Q: The target is an EndoU domain-containing protein from Umezawaea, or possibly one domain of it.

Target sequence: MSTFDEIAKVCQEVIGMTADLGARLRTLADLADVAPVLEETVATAVRDHVGLTPSGAPVYPVPPGLTEPFTLPRHPMPDPLHTHIFEGHRRRLRLLGYHHHSGGGIDLLGRTTPDLRQVYEARLEHVLPDGRTAAKVNSSFFPDHWSRHEVAHAIRCAFEGRTPVVRDDGRPTLSQWEGRYRGVLIRGFVTAGQDSRTAAFDDVSTAWPVYAPREVP

Starting minibinder sequence: SEEEDEELEREVERYFREIVRIYGSIEFDQDDHLLFQAAEALLDIARDVLIFVRLVMKKDLEPEKKRFLLREAKKLIEETYQGMKDLKKFIDEL

All structures and binding effects here are computed estimates that only experiments could confirm.

Q: The binder's L35, in helix 2, rests against target I7 and C11. Does L35→N strengthen or weaken the predicted complex?

A: It does neither, so the starting design remains the incumbent, the best so far. Asparagine only grazes target I7 and loses C11. A polar amide is a poor match for this nonpolar patch, which suggests that the leucine contributes little.

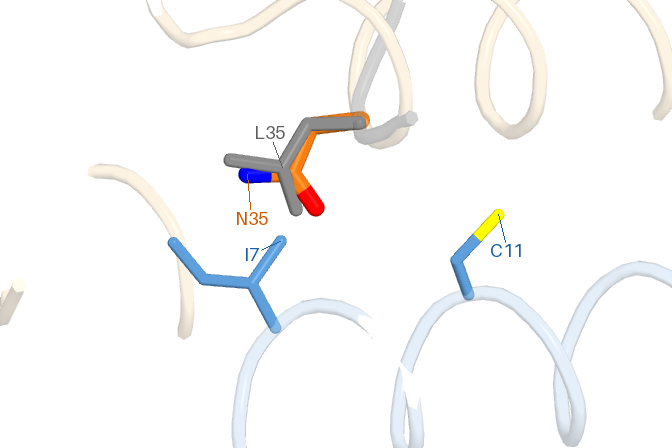
L35→N beside target I7 and C11, with the old side chain gray, the new one orange and target residues blue. Only one of the repeated predictions is pictured each time, with dashes for its possible hydrogen bonds; the discussion ignores those that don't recur across predictions.

Q: Further along that helix, binder I45 lies against target T18 and L21. What is the expected outcome of I45→A?

A: Likely comparable to the incumbent, which stays. Alanine is too short to keep either contact. Binder L76 now meets target L21 and may partly make up for the loss.

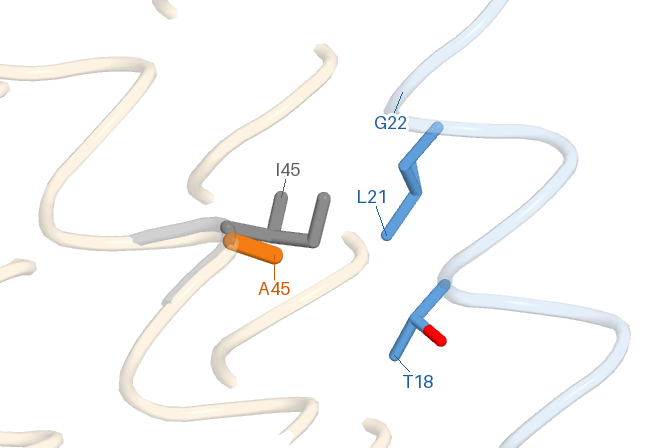
I45→A with target T18, L21 and G22.

Q: Binder L34, early in helix 2, touches target F4, A8 and C11. Does L34→I bring stronger predicted binding?

A: No, it matches the incumbent and is not kept. Isoleucine sits against target I7 and C11, while binder A38 loses C11. One set of nonpolar contacts seems to be traded for another of similar worth.

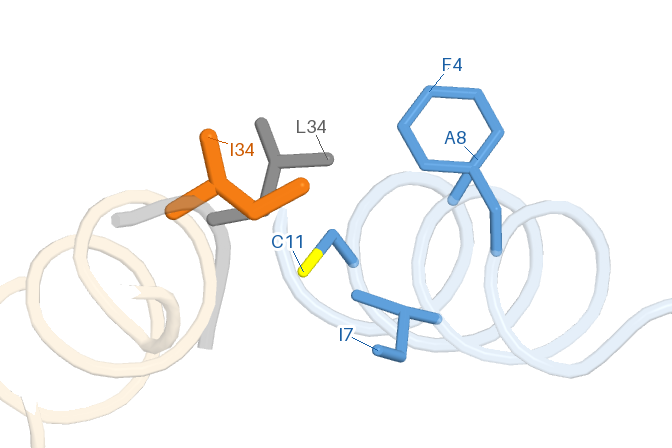
L34→I with target F4, I7, A8 and C11.

Q: Its neighbor in the binder, H33, has no lasting contact with the target. Does H33→R strengthen or weaken the modelled complex?

A: It strengthens it, and this design becomes the incumbent. Arginine forms a salt bridge with target D168. The longer side chain probably helps by reaching a surface that histidine leaves unused, though this comparison cannot separate reach from charge.

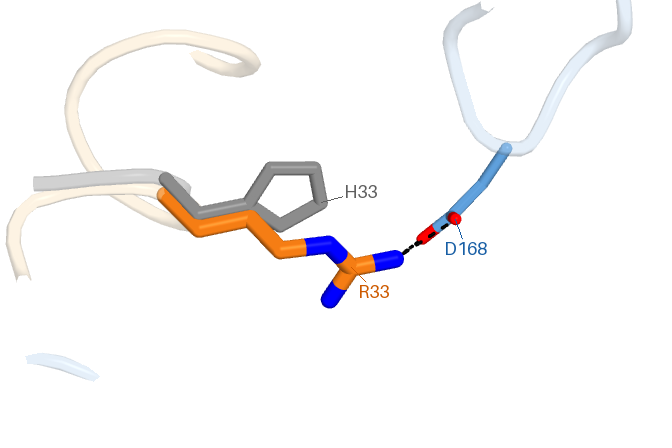
H33→R with target D168.

Q: Binder L50, in helix 2, also makes no regular contact with the target. How is L50→R expected to fare?

A: Probably on a par with the incumbent, so leucine stays. Arginine finds no stable partner either. Length and charge apparently add little when they engage nothing.

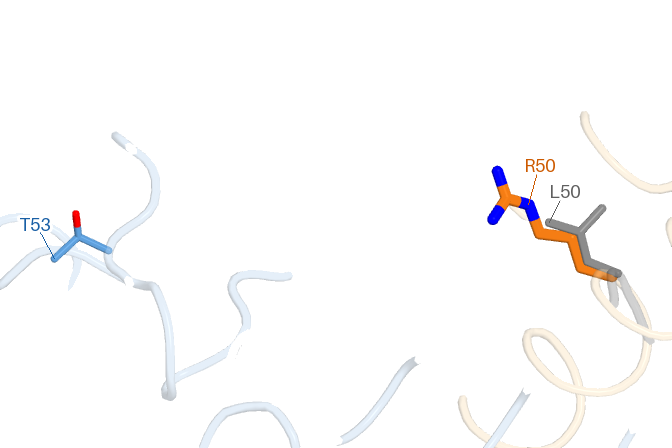
L50→R with target T53.

Q: Binder F52, in the same helix, nestles among target L25, L28, A29, A32, V34 and L38. Is F52→M predicted to bind more strongly?

A: No, it is level with the incumbent, and phenylalanine stays. Methionine keeps target L25, L28, A29 and L38 but loses A32 and V34. A flexible nonpolar chain seems to cover enough of this greasy patch to stand in for the ring.

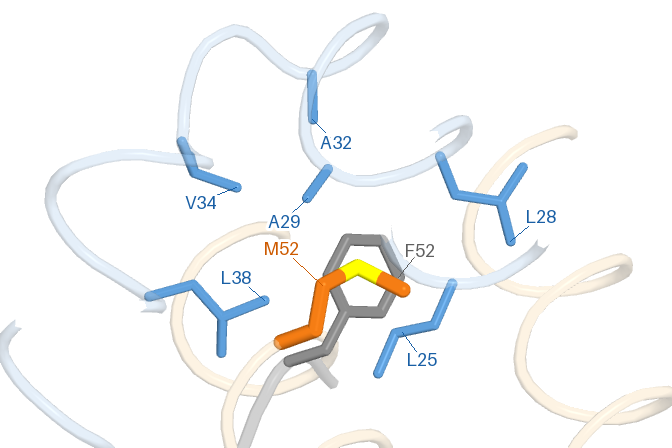
F52→M among target L25, L28, A29, A32, V34 and L38.

Q: The binder's small A38, in helix 2, meets target C11 and V14. Does A38→V make the computed complex stronger or weaker?

A: Neither, and the incumbent stands. Valine keeps both contacts and adds target I15, while binder L34 loses target A8. There is room for a branched side chain, but the gain and loss may cancel.

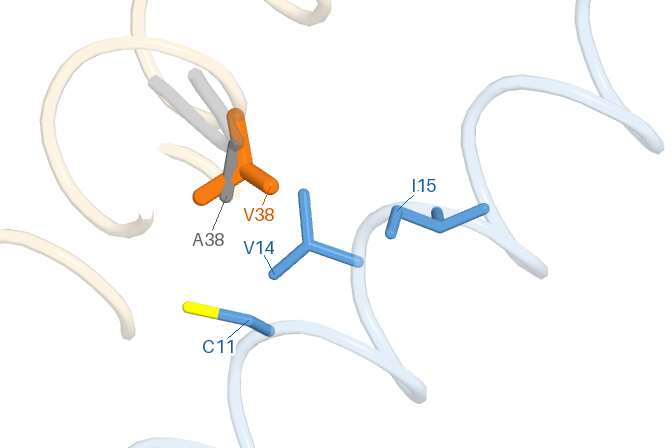
A38→V with target C11, V14 and I15.

Q: Binder G24, in helix 1, just brushes target A192 and G193. What is the forecast for G24→E?

A: Likely no different from the incumbent, so it is set aside. Glutamate brushes the same residues and makes no salt bridge. The position appears too peripheral for the added charge to matter.

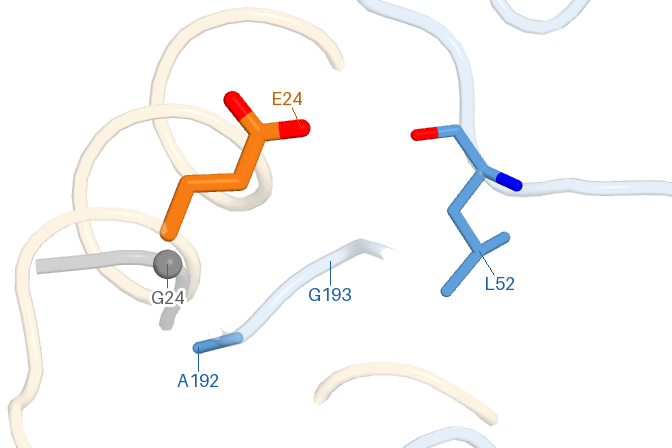
G24→E near target L52, A192 and G193.

Q: Binder F36, in helix 2, presses against target T173, Q176 and F189. Does F36→A give stronger predicted binding than the incumbent?

A: Yes, and it takes over as the incumbent. Alanine retains only target F189, and binder D31 loses its salt bridge to target R94. However, binder Q37 gains a hydrogen bond to target D168, and binder E40 settles against target L174 and hydrogen-bonds to the backbone of S175. The bulky ring may have kept these polar neighbors from seating against the target loop.

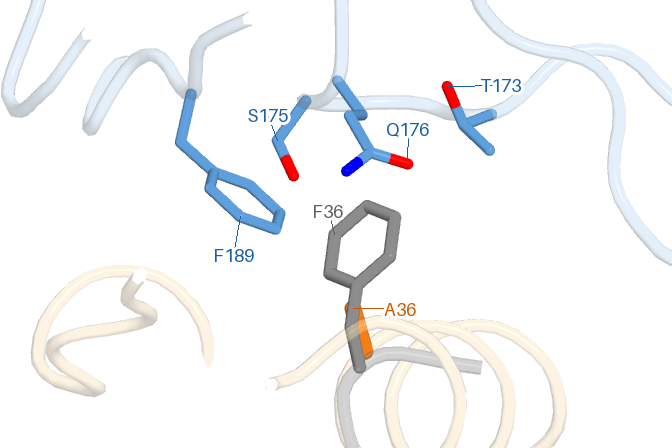
F36→A with target T173, S175, Q176 and F189.

Q: In the incumbent, binder Y23 of helix 1 leans on target L174 and hydrogen-bonds to S175. Does Y23→D strengthen or weaken the predicted complex?

A: It weakens it, so tyrosine stays. Aspartate bonds to the backbone of target G193 but gives up both former contacts. Hydrogen bonds from binder E27, Q30 and Q37 to target R91, K136 and D168, respectively, also disappear. A short acid probably cannot replace the ring's surface and reach, and the effect seems to spread.

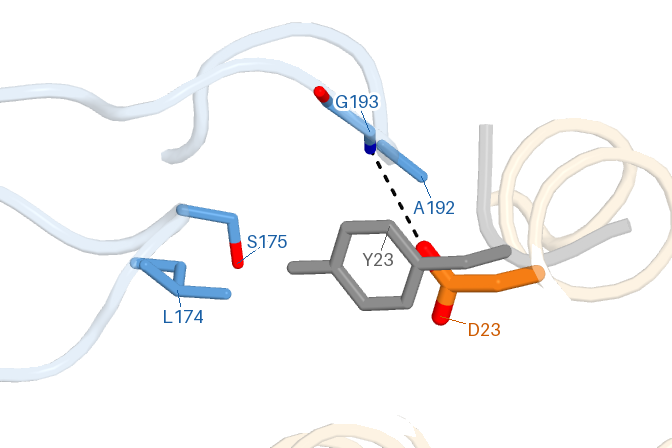
Y23→D with target L174, S175, A192 and G193.

Q: Binder G24 has no consistent target contact in this incumbent. What outcome is expected for G24→R?

A: Likely comparable, and glycine is retained. Arginine lies against target G193, while binder Q37 loses its hydrogen bond to target D168. With neither charge helping, this position seems to have little influence.

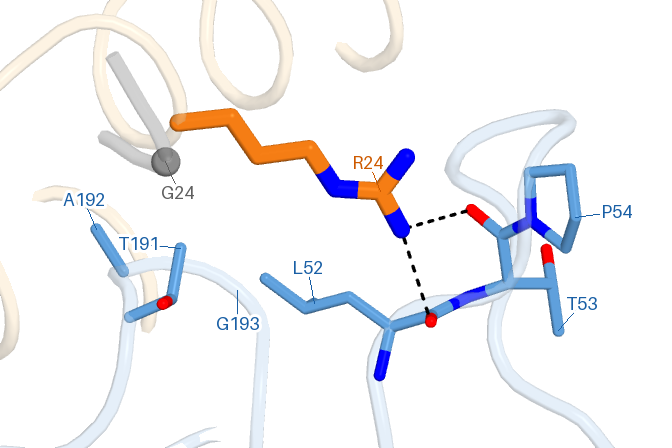
G24→R near target L52, T53, P54, T191, A192 and G193.

Q: Binder L35 still rests against target I7 and C11. Does L35→F improve modelled binding?

A: No, it equals the incumbent and is not adopted. Phenylalanine touches the same residues. Since asparagine is tolerated too, the site appears indifferent to both added bulk and polarity.

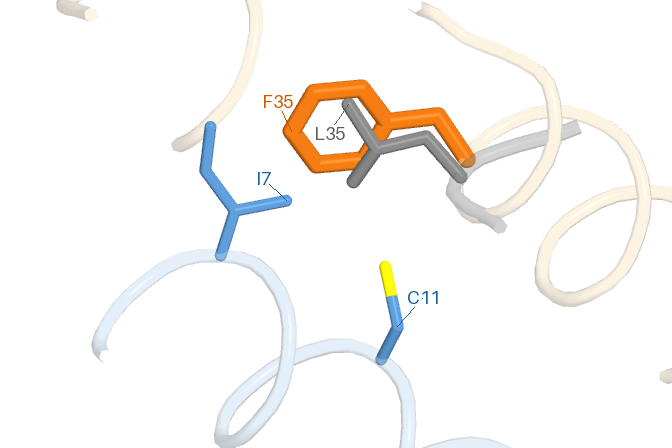
L35→F with target I7 and C11.

Q: Binder K65, in helix 3, hydrogen-bonds to the backbone of target L31. Does K65→M strengthen or weaken the computed complex?

A: It does neither, and lysine stays. Methionine lacks the amino group needed for that bond and has no lasting target contact. Elsewhere, binder R33 trades its salt bridge with target D168 for a backbone hydrogen bond to Q176. The lysine's bond looks dispensable, perhaps because water competes for it.

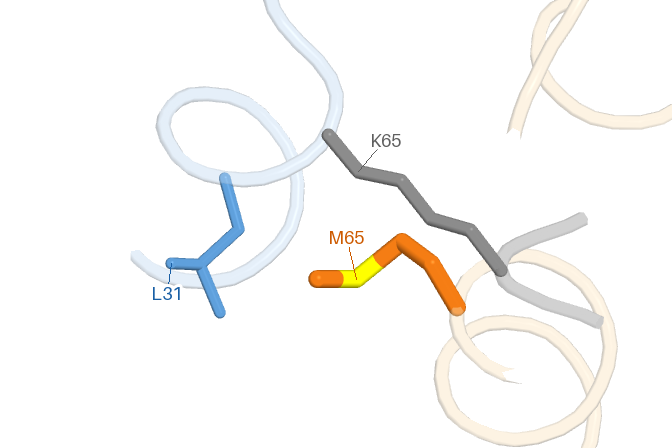
K65→M with target L31.

Q: In this incumbent, binder L34 touches only target C11. What is the expected result of L34→Q?

A: Likely improved, making this the new incumbent. Glutamine merely skims target C11. Next door, binder R33 lies along target Q176 and hydrogen-bonds to it, despite coming close to the like-charged R187. Binder R33 and Q37 lose their bonds to target D168, and binder Q30 loses one to the backbone of target S140. A polar residue may suit this lightly engaged position and let its neighbor settle differently, but the contacts do not clearly explain the gain.

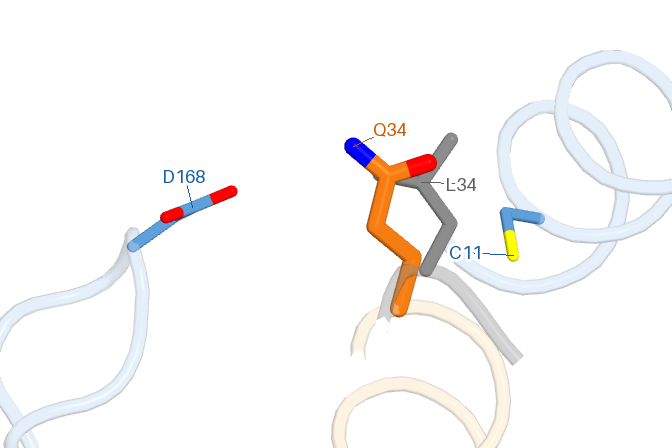
L34→Q with target C11 and D168.

Q: Binder F16, in helix 1, sits against target Y60 and F70. Is stronger binding predicted for F16→Y?

A: No, it matches the incumbent, which is kept. Tyrosine holds neither contact reliably. Its hydroxyl may fit this aromatic patch poorly, yet the ring contacts seem to be worth little.

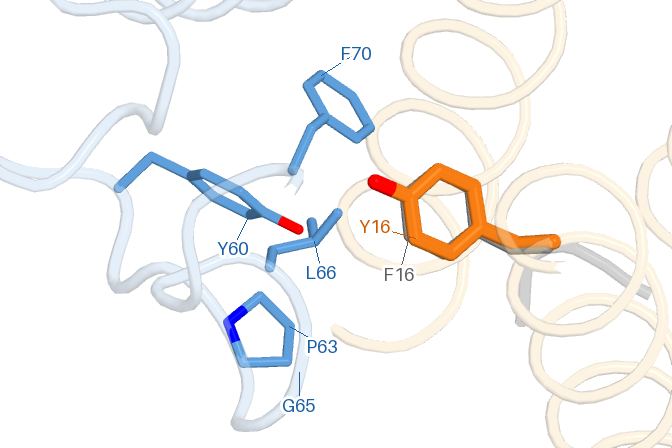
F16→Y near target Y60, P63, G65, L66 and F70.

Q: Binder L42, midway along helix 2, lies against target V14 and T18. Does L42→N strengthen or weaken the modelled complex?

A: Neither, so leucine remains. Asparagine keeps only a faint touch on target T18. As at binder positions 35 and 45, the long helical interface seems able to absorb the loss of one nonpolar side chain.

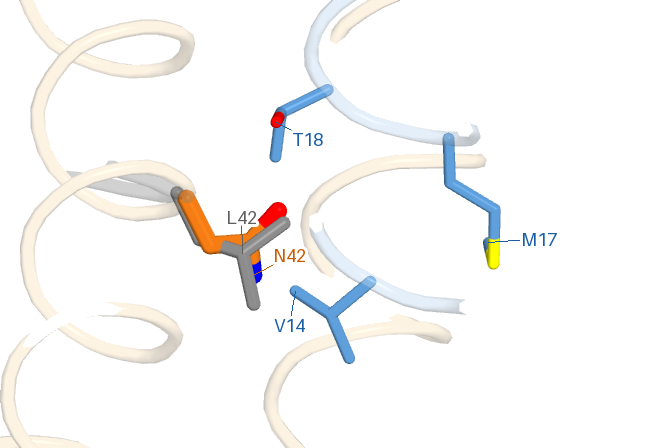
L42→N with target V14, M17 and T18.

Q: Binder L87, in helix 3, only grazes target V10 and V14. How is L87→V expected to compare with the incumbent?

A: Likely impaired, and it is dropped. Valine grazes just target V14. Binder L35 shifts from target I7 to V10, binder Q37 loses its hydrogen bond to the backbone of target D168, and binder E40 no longer lies against target R167. The slight change in direct contact hardly explains the result. Valine is shorter and less suited to helices, so it may disturb how the binder's own helices sit together.

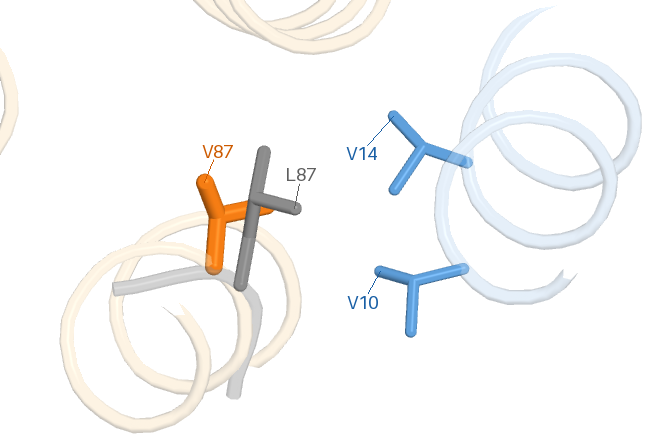
L87→V with target V10 and V14.

Q: Binder R33 now touches target Q176, R187, F189 and W208. It hydrogen-bonds to Q176 through both backbone and side chain, with its charge close to that of R187. Does R33→M bring stronger predicted binding?

A: No, it is level with the incumbent, and arginine stays. Methionine covers the same residues, adds target V165 and keeps the backbone bond. The charge repulsion goes, but so does the side-chain hydrogen bond, and these may offset each other. In this setting, a long chain lying across the surface seems to matter more than positive charge.

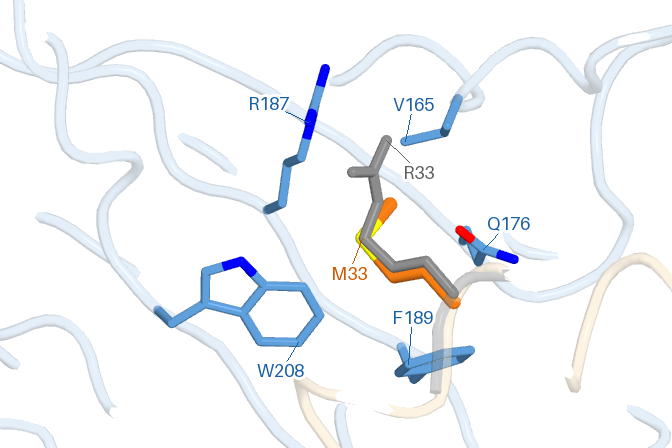
R33→M with target V165, Q176, R187, F189 and W208.

Q: Which design comes out best overall?

A: The one carrying H33→R + L34→Q + F36→A. It is predicted to bind far better than the starting design, and its modelled interface is confident.

Final sequence: SEEEDEELEREVERYFREIVRIYGSIEFDQDDRQLAQAAEALLDIARDVLIFVRLVMKKDLEPEKKRFLLREAKKLIEETYQGMKDLKKFIDEL

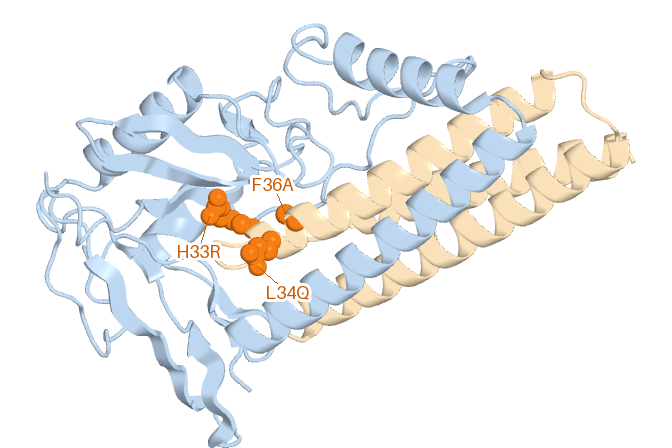
The whole final complex, with the target pale blue, the binder pale orange and side chains that differ from the start as orange spheres.

Q: What does this target want from a binder?

A: The predictions favor a broad nonpolar face joined to a well-seated polar region. Binder helix 2 runs along the target's helices from I7 to V42, with F52 in the nonpolar patch around target L25, L28 and L38. Methionine serves there too. Binder positions 35, 42 and 45 each tolerate a smaller or polar residue, though those losses are untested in combination.

On the polar side, binder E27, D29 and D32 form salt bridges with target R91, K136 and R94, respectively, and binder Q30 hydrogen-bonds to target K136 and S140. Binder E40 and D44 pair with target R167, and D44 also with R171. These contacts suggest keeping acidic and hydrogen-bonding groups there, although none of these residues is substituted directly.

The predicted gains cluster at the start of binder helix 2. They favor a long side chain at 33, arginine or methionine, across target Q176, F189 and W208; polar glutamine at 34; and small alanine at 36, which appears to leave binder Q37 and E40 room to engage the target loop.

The predictions also favor keeping binder Y23 and L87, and avoiding a short acid at 23, valine at 87 and a bulky phenylalanine ring at 36. Adding charge at binder position 24 or 50, or bulk at 35 or 38, brings no expected benefit.